Side-chain replacements in an antibody Fv designed against Gar1

The starting design is an antibody Fv that sits across strands and neighbouring loops of Gar1, an H/ACA RNA-protein complex protein from TACK group archaea. All structures and binding outcomes here are computed rather than measured.

Target sequence: MRKIGRVIHITPSGKALIKAEKAPKIGSTVMNETKKRVGKVFDVFGPTVSPYVEVDVKTVDPESLVNMFLYLPSSHKRIKRSRRKK

Starting design: VH: EVQLVESGGGLVQPGRSLRLSCTASGFTFSDSYMSWVRQAPGKGLEWVAEIRNKVGNYHTEYAESVKGRFTISRDDSKSIVYLQMNSLRTEDTALYYCTRMNRFFDPDLGYTIRNMDVWGKGTTVTVSS VL: DIQMTQSPSSVSASVGDRVTITCRASQSISRDLNWYQQKPGKAPKLLIYAASTLQSGVPSRFSGSGSGTDFTLTISSLQPEDFASYFCQQYDSRSFTFGGGTKVEME

Modelled complex:
Amino acid sequence: MRKIGRVIHITPSGKALIKAEKAPKIGSTVMNETKKRVGKVFDVFGPTVSPYVEVDVKTVDPESLVNMFLYLPSSHKRIKRSRRKK
Amino acid sequence: EVQLVESGGGLVQPGRSLRLSCTASGFTFSDSYMSWVRQAPGKGLEWVAEIRNKVGNYHTEYAESVKGRFTISRDDSKSIVYLQMNSLRTEDTALYYCTRMNRFFDPDLGYTIRNMDVWGKGTTVTVSS
Amino acid sequence: DIQMTQSPSSVSASVGDRVTITCRASQSISRDLNWYQQKPGKAPKLLIYAASTLQSGVPSRFSGSGSGTDFTLTISSLQPEDFASYFCQQYDSRSFTFGGGTKVEME
């Protein structure tokens, strides 16, 4: 899992706002620290360094996420063992 | 002076293609988010497409009515946004506006703000047999 | 998509009149609503964002209110330059939806 950042605010529309170090892709699945899906990246905007990230929260109470870290899934697929082991 | 100038409109037959251009001046184009909005004759406004800047990974969004047929793109070195319109239909007949999409977080309100704060004069596309 | 129902579709009014335009969303959009003015033959102009915040340079006779599903644009004392069409627009989703518009015309 790759850390996005800590939730700093919940908007009145129920989106979680994060100041991230690195911009995620819009539409990416977002997880909590136990790998449970909580929503998707809704928008990315603001400064190149530490952009704002909004998460559209679907499966939990958005207020429960305040001050929690949120994560992206690994972008790498697990490499299956080849027919030959080294 | 902040300006958006559209071009490339015209009369075309259904099933044909057109490419619209929008030339921007008076602001830092590479930092901006750009969109297209259309207005059929005597009708209301319909958002068509949006393209984000580099921070947003040039992400694009499309209205369902144009998805798969229209492609928004940008050239930051020339300060131009494009709308490639393929497989045109009569219902695509409209005045097409280029717009600048404003995006920011207002910490006092606790809102993310999104609006179209600059509009061009539009370019007319007529799709008719 | 979030549907925006705007009413009335037109209103006849005189200079000095108070004009009220309403906009209803098909689901809660919080305060994620803009208002635009469009004069005949011209491009739209942003009037109000976040339901109630006036854009720079917009006269104070314009005001916006509401949250959730029901929103109102009010012109407290109509001026000759205010005869135009007015559109609400939601931005709570990544697709933007406009209301059908309200034409304010001289009685």
């Amino acid at each position: 899992m790759r850390k996005i950042g800590r939730v700093i605010h919940i908007t009145p529309s129920g989106k979680a706002l994060i100041k991230a170090e690195k911009a995620p892709k819009i539409g990416s699945t977002v997880m909590n620290e136990t790998k449970k899906r909580v929503g998707k990246v809704f928008d990315v905007f603001g400064p190149t360094v530490s952009p704002y990230v909004e998460v559209d929260v679907k499966t939990v109470d958005p207020e429960s996420l305040v001050n929690m870290f949120l994560y992206l899934p690994s972008s790498h697929k697990r490499i299956k063992r080849s027919r030959r082991k080294k | 002076e902040v300006q958006l100038v559209e071009s490339g409109g015209g009369l075309v037959q259904p099933g044909r293609s057109l490419r619209l251009s929008c030339t921007a001046s008076g602001f830092t184009f590479s930092d901006s988010y750009m969109s297209w909005v259309r207005q059929a004759p005597g009708k209301g406004l319909e958002w068509v497409a949006e393209i984000r800047n580099k921070v947003g990974n040039y992400h694009t969004e499309y209205a369902e009515s144009v998805k798969g047929r229209f492609t928004i793109s940008r050239d930051d070195s020339k300060s131009i946004v494009y709308l490639q319109m393929n497989s045109l239909r009569t219902e695509d007949t409209a005045l097409y506006y280029c717009t600048r999409m404003n995006r920011f977080f207002d910490p006092d309100l606790g809102y993310t703000i999104r609006n179209m704060d600059v509009w061009g004069k539009g370019t007319t596309v007529t799709v008719s047999s | 998509d979030i549907q925006m129902t705007q009413s009335p579709s037109s209103v006849s009014a005189s200079v000095g009149d108070r004009v009220t335009i309403t906009c209803r969303a098909s689901q809660s959009i919080s305060r994620d609503l803009n208002w635009y003015q469009q004069k005949p033959g011209k491009a739209p102009k942003l009037l109000i964002y976040a339901a109630s915040t006036l854009q720079s340079g917009v006269p104070s006779r314009f005001s916006g209110s509401g949250s959730g599903t029901d929103f109102t644009l009010t012109i407290s004392s109509l001026q000759p330059e205010d005869f135009a069409s007015y559109f609400c627009q939601q931005y709570d989703s990544r697709s933007f939806t406009f209301g059908g518009g309200t034409k304010v015309e001289m009685e």

Binder residues carry H: for the heavy chain or L: for the light chain, and target residues have no prefix. Numbering is sequential along each chain.

CDR-H3 covers much of the site. H:F105 lies against H9, L17, F45 and Y52, H:T112 hydrogen-bonds to E54, and H:R103 and H:R114 form salt bridges with D43, as does H:R52 from CDR-H2. In the light chain, L:R94 meets I26 and F42, L:D92 pairs with K15, and L:S30 rests on P12 and S13. Each step is compared with the parent sequence, the best design up to that point.

1. With R to Y at position L:94, in CDR-L3, interaction with the target is predicted to be strongly disfavoured. Arginine lies against I26 and F42 and hydrogen-bonds to the F42 backbone, whereas the tyrosine cannot be placed reliably. A rigid ring may be unable to follow the path of the long, flexible arginine. The parent sequence stays.

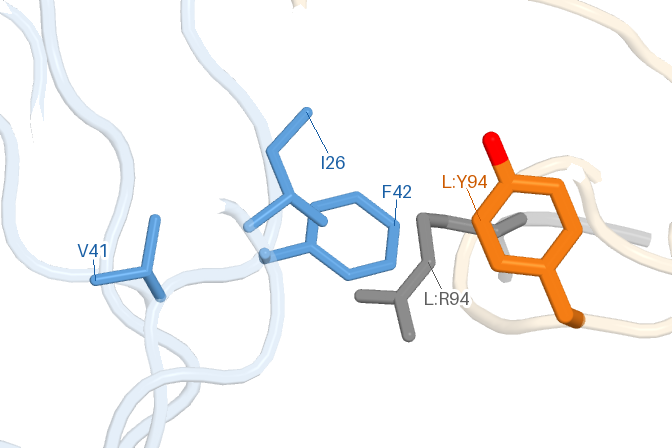
R to Y at position L:94 near I26, V41 and F42, with the old side chain gray, the new one orange and target residues blue. These views use one predicted model apiece and draw its polar contacts as dashes; the text counts only contacts that most of the models share.

2. The replacement T to Y at position H:112, in CDR-H3, gives a much looser predicted binder than the parent sequence. Threonine touches F45 and hydrogen-bonds to E54. No dependable placement emerges for tyrosine, which also has a hydroxyl but is probably too large for this space. Threonine is retained.

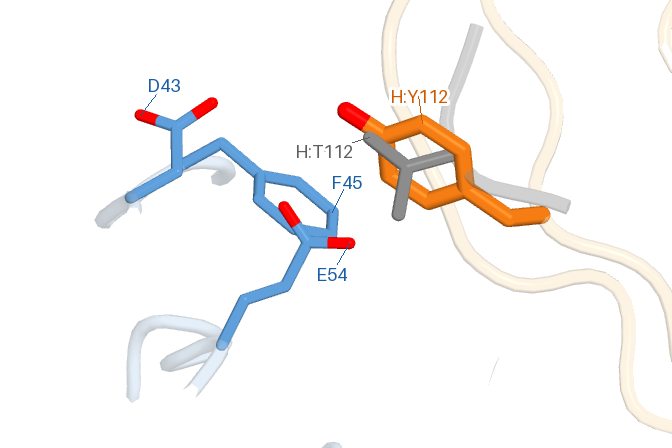
T to Y at position H:112, beside D43, F45 and E54.

3. For Y to R at position H:33, in CDR-H1, computed affinity improves. Tyrosine only grazes F45 and G46, while arginine forms a salt bridge with D43 and a hydrogen bond to the V44 backbone. Its charged tip can engage an acid and a carbonyl together, which likely explains the gain. H:R33 enters the parent sequence.

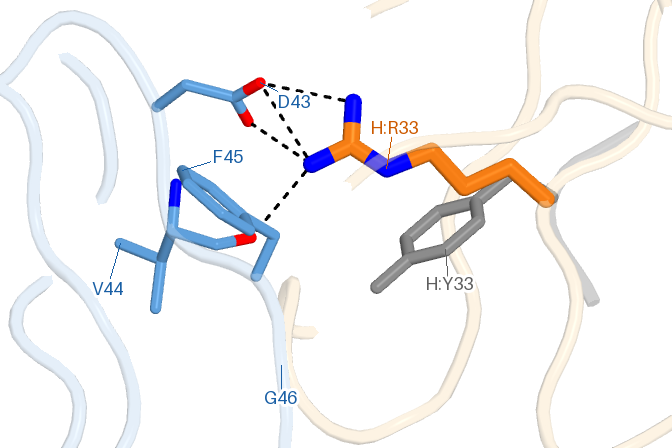
Y to R at position H:33, with D43, V44, F45 and G46.

4. With R to Y at position L:31, in CDR-L1, binding is predicted to be favoured. Arginine has no lasting contact with the target, but tyrosine rests against P12. Aromatic faces pack well on proline rings, a plausible source of the benefit. L:Y31 is carried forward.

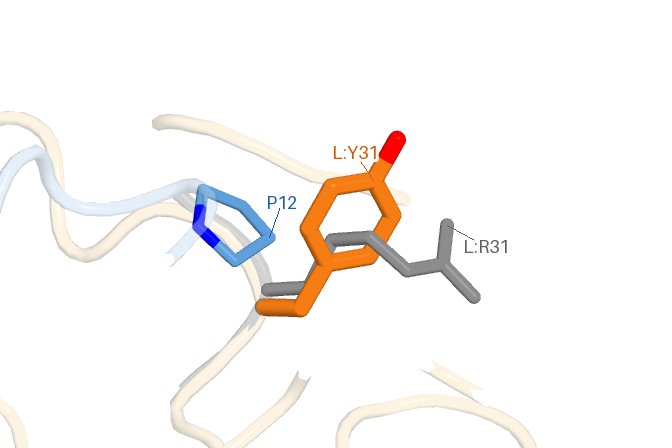
R to Y at position L:31, next to P12.

5. This step evaluates F to S at position H:104, in CDR-H3, and the modelled binder is about as tight as the parent sequence. Both residues merely brush F45, so the ring seems to contribute little. H:T112 loses its own contact with F45 at no evident cost. Phenylalanine stays.

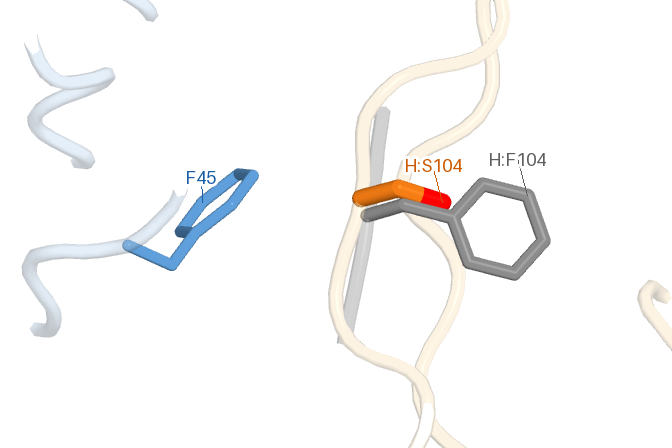
F to S at position H:104, near F45.

6. For R to I at position H:33 together with G to Q at position H:110, in CDR-H3, computed affinity declines. Isoleucine gives up the bonds to D43 and V44, and H:R103 loses a salt bridge with E54. Glutamine touches and hydrogen-bonds to H9, which glycine binds through its backbone. The lost polar contacts are a likely cause, although the two effects are not separated. Neither replacement is kept.

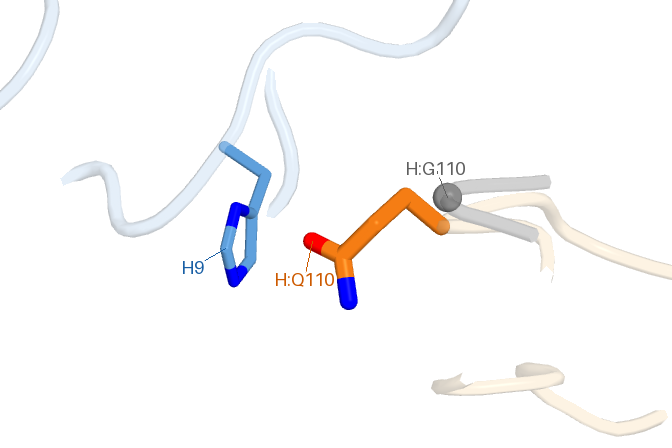
G to Q at position H:110, beside target H9.

7. With R to N at position H:52, in CDR-H2, predicted binding is essentially unaffected. Arginine leans on I26 and pairs with D43, while asparagine only skims I26, D43 and V44. H:V55 also loses contact with P51. The salt bridge may be dispensable because other arginines already serve D43. The parent sequence is unchanged.

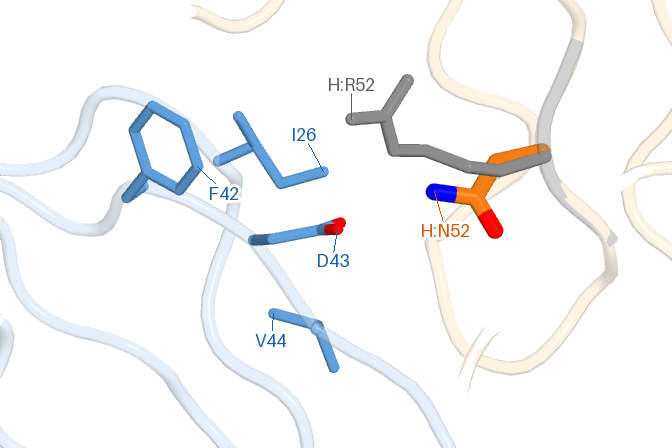
R to N at position H:52, with I26, F42, D43 and V44.

8. The replacement F to W at position H:105, in CDR-H3, yields a binder predicted to be about as tight as the parent sequence. Either ring contacts H9, L17, F45 and Y52. This patch apparently accommodates the larger aromatic without rewarding it, and phenylalanine remains.

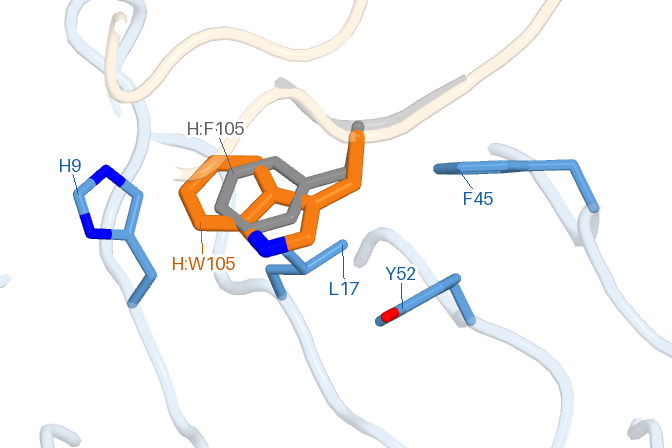
F to W at position H:105, among target H9, L17, F45 and Y52.

9. For S to M at position L:30, in CDR-L1, modelled affinity falls. In the current parent sequence, serine touches S13 and hydrogen-bonds to its backbone. Methionine lies against P12 and S13 without that bond, suggesting that a small polar group suits this loop better. Serine stays.

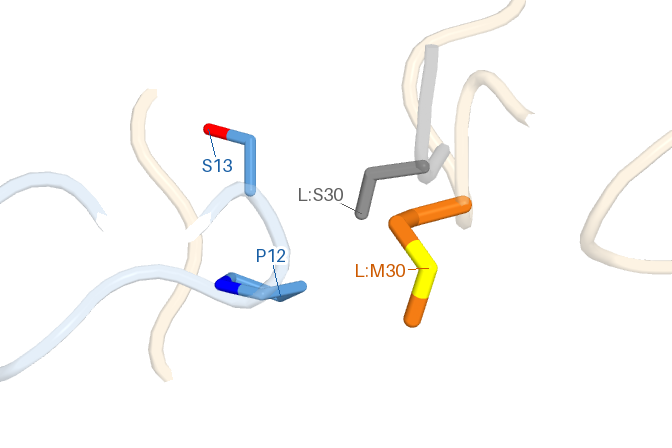
S to M at position L:30, beside P12 and S13.

10. With F to L at position L:96, in CDR-L3, interaction with the target is expected to be favoured. Neither residue makes a stable contact with Gar1, so the contacts do not explain the gain. An indirect effect on loop packing is possible. L:L96 joins the parent sequence.

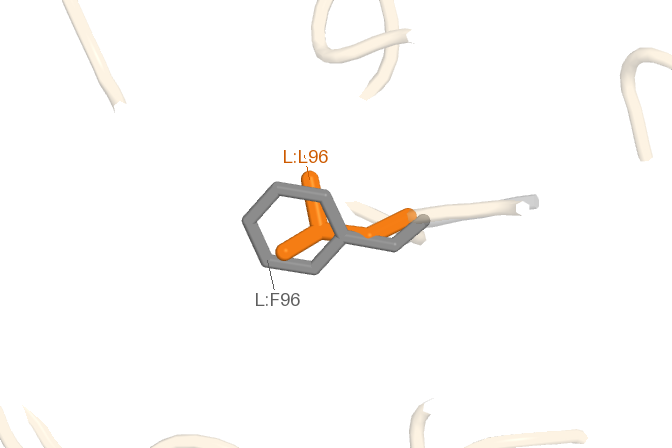
F to L at position L:96, with no target residue close enough to show.

11. Here R to Y at position H:52 is evaluated, and predicted binding is about as tight as before. Tyrosine lies against I26 and D43 but cannot form arginine's salt bridge, and L:D92 loses its backbone hydrogen bond to K15. As in step 7, a positive charge appears optional at H:52. The parent sequence keeps arginine.

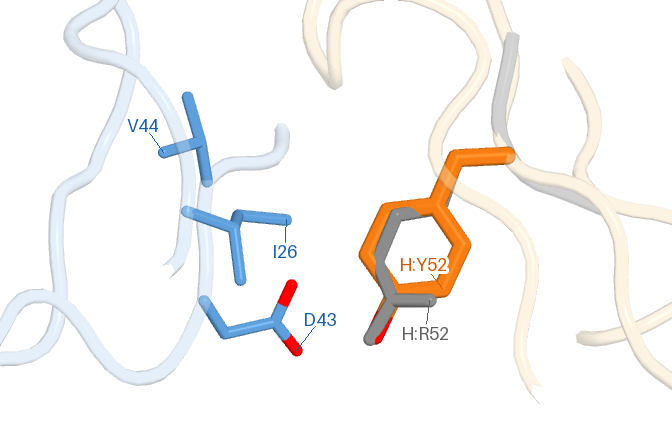
R to Y at position H:52, near I26, D43 and V44.

12. For F to W at position H:105, now in the presence of L:L96, computed affinity is on par with the parent sequence. Both rings again meet H9, L17, F45 and Y52, so the extra bulk finds no new partner. Tryptophan is not adopted.

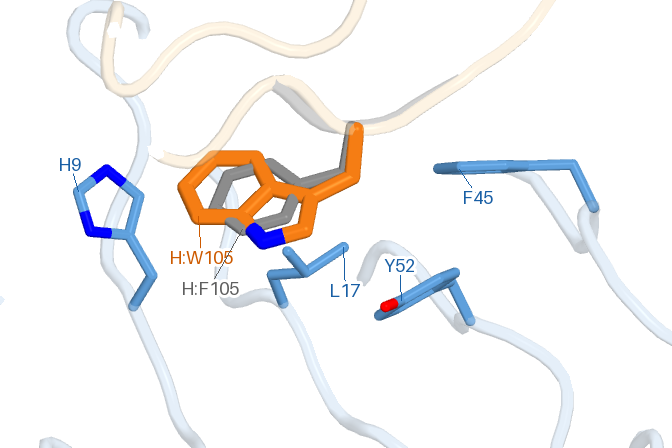
F to W at position H:105, against target H9, L17, F45 and Y52.

13. With R to W at position H:103, in CDR-H3, binding is predicted to be heavily disfavoured. Arginine bridges both D43 and E54 while lying on F45. Tryptophan touches D43 and F45 but offers the acids no countercharge, the probable reason for the drop. Elsewhere, H:V55 trades P51 for V44, and L:S30 gains a hydrogen bond to the P12 backbone. Arginine is retained.

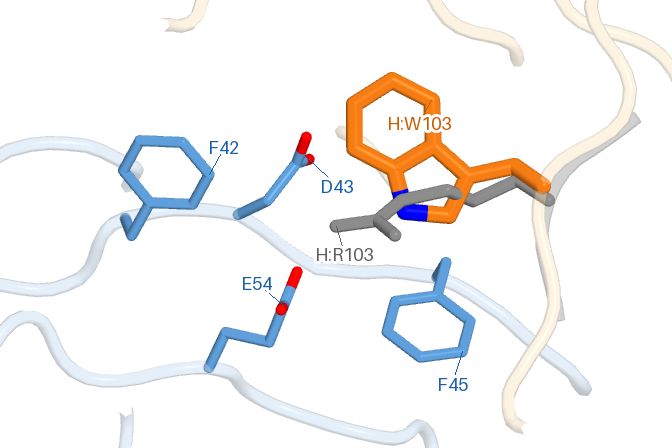
R to W at position H:103, with F42, D43, F45 and E54.

14. The replacement R to I at position L:94 gives a looser predicted binder. Isoleucine still touches F42 but loses I26 and the hydrogen bond to the F42 backbone. The hydrogen bonds from H:R33 to V44 and from L:D92 to K15 also disappear. Hydrophobic contact with F42 alone seems insufficient, and the parent sequence stands.

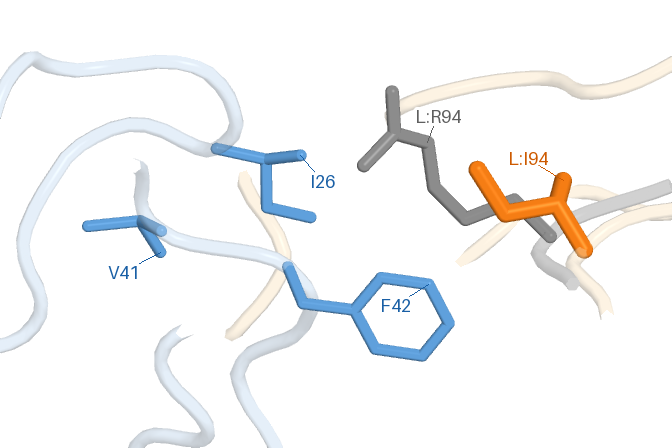
R to I at position L:94, near I26, V41 and F42.

15. For Y to L at position H:111 together with R to K at position H:114, both in CDR-H3, computed affinity improves. Leucine rests on P12, as tyrosine does. By this stage H:R114 no longer holds its starting contacts with the target, and lysine makes no stable ones either. The contacts leave the gain unexplained, and neither replacement can be credited alone. Both are carried forward.

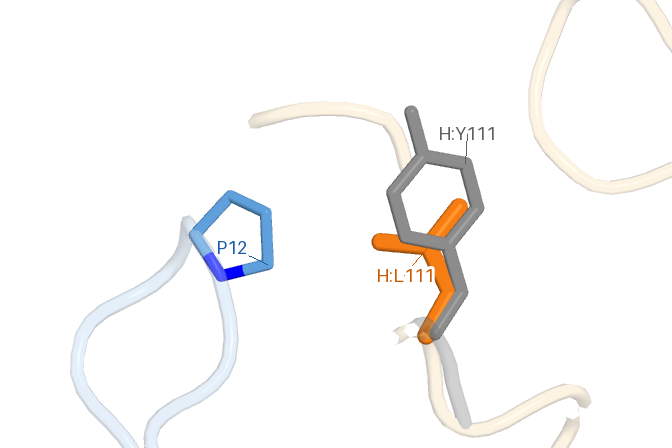
Y to L at position H:111, next to P12.

16. With R to N at position H:33 and R to V at position L:94, interaction is predicted to be disfavoured. Asparagine loses the bonds to D43 and V44, and valine keeps only the packing against F42. Around them, H:K114 gains salt bridges with D43 and E54 and H:F105 gains contact with F45, while H:R103 loses E54, H:V55 loses P51 and H:T112 loses L17. Both shorter side chains probably lack the reach of arginine, though their shares of the loss are unknown. Neither is kept.

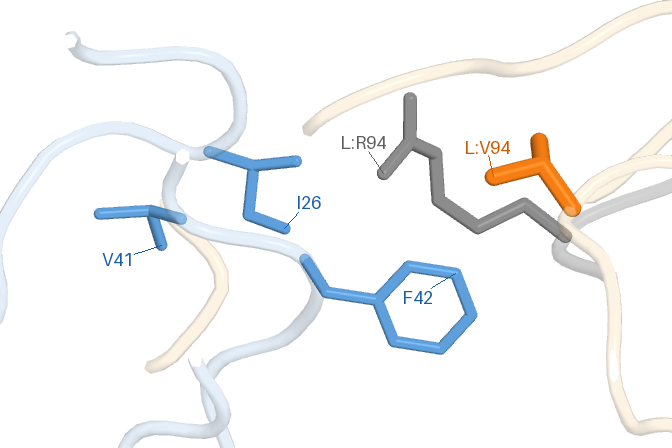
R to V at position L:94, beside I26, V41 and F42.

17. This step evaluates S to Q at position L:30 with R to I at position L:94, and the modelled binder is looser than the parent sequence. Glutamine touches P12 and S13, as serine now does. Isoleucine again retains only the F42 packing, and L:D92 loses both its hydrogen bond and its salt bridge to K15. Step 14 suggests that isoleucine could account for the decline, leaving the effect of glutamine uncertain. The parent sequence stays.

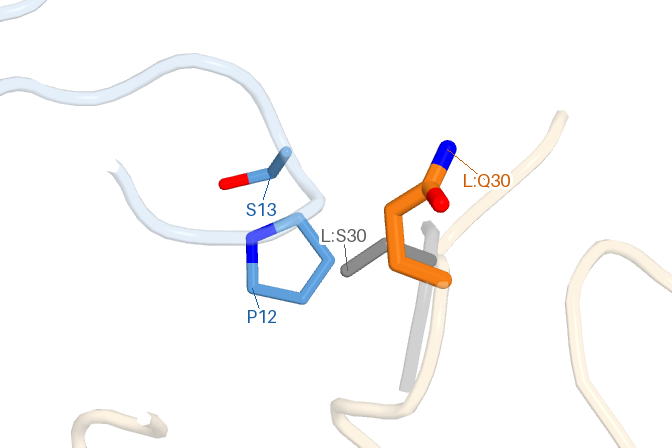
S to Q at position L:30, near P12 and S13.

The best design overall is the one from step 15, carrying H:R33, H:L111, H:K114, L:Y31 and L:L96. Its predicted binding ranks far above that of the start, and its interface is modelled with confidence.

Final design: VH: EVQLVESGGGLVQPGRSLRLSCTASGFTFSDSRMSWVRQAPGKGLEWVAEIRNKVGNYHTEYAESVKGRFTISRDDSKSIVYLQMNSLRTEDTALYYCTRMNRFFDPDLGLTIKNMDVWGKGTTVTVSS VL: DIQMTQSPSSVSASVGDRVTITCRASQSISYDLNWYQQKPGKAPKLLIYAASTLQSGVPSRFSGSGSGTDFTLTISSLQPEDFASYFCQQYDSRSLTFGGGTKVEME

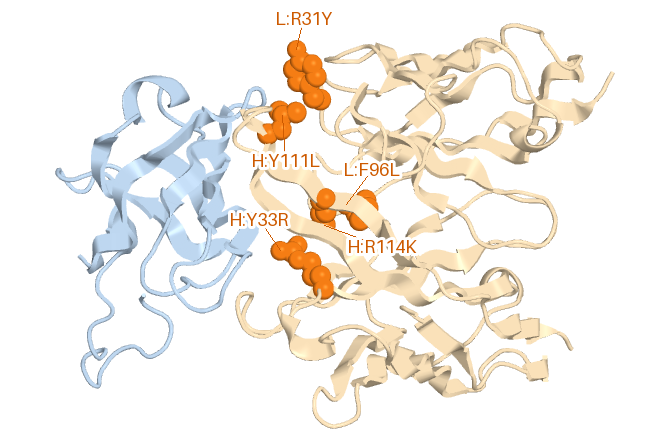
The whole final complex, with the target pale blue, the binder pale orange and side chains that differ from the start as orange spheres.

The predictions favour arginines that make several kinds of contact with the Gar1 strands. H:R103 spans D43 and E54 while lying on F45, H:R33 links D43 with the V44 backbone, and L:R94 combines packing on I26 and F42 with a bond to the F42 backbone. They also favour small hydroxyl-bearing residues at H:112 and L:30, and tyrosine at L:31 against P12. At H:105, phenylalanine and tryptophan serve about equally on the patch around target H9, L17 and Y52. Leucine at L:96 and the pair H:L111 and H:K114 are preferred for reasons the contacts do not reveal, while H:52 and H:104 tolerate the alternatives tried. The predictions argue against bulky aromatics at H:103, H:112 and L:94, methionine at L:30, and shorter side chains that give up the polar contacts of H:33 and L:94.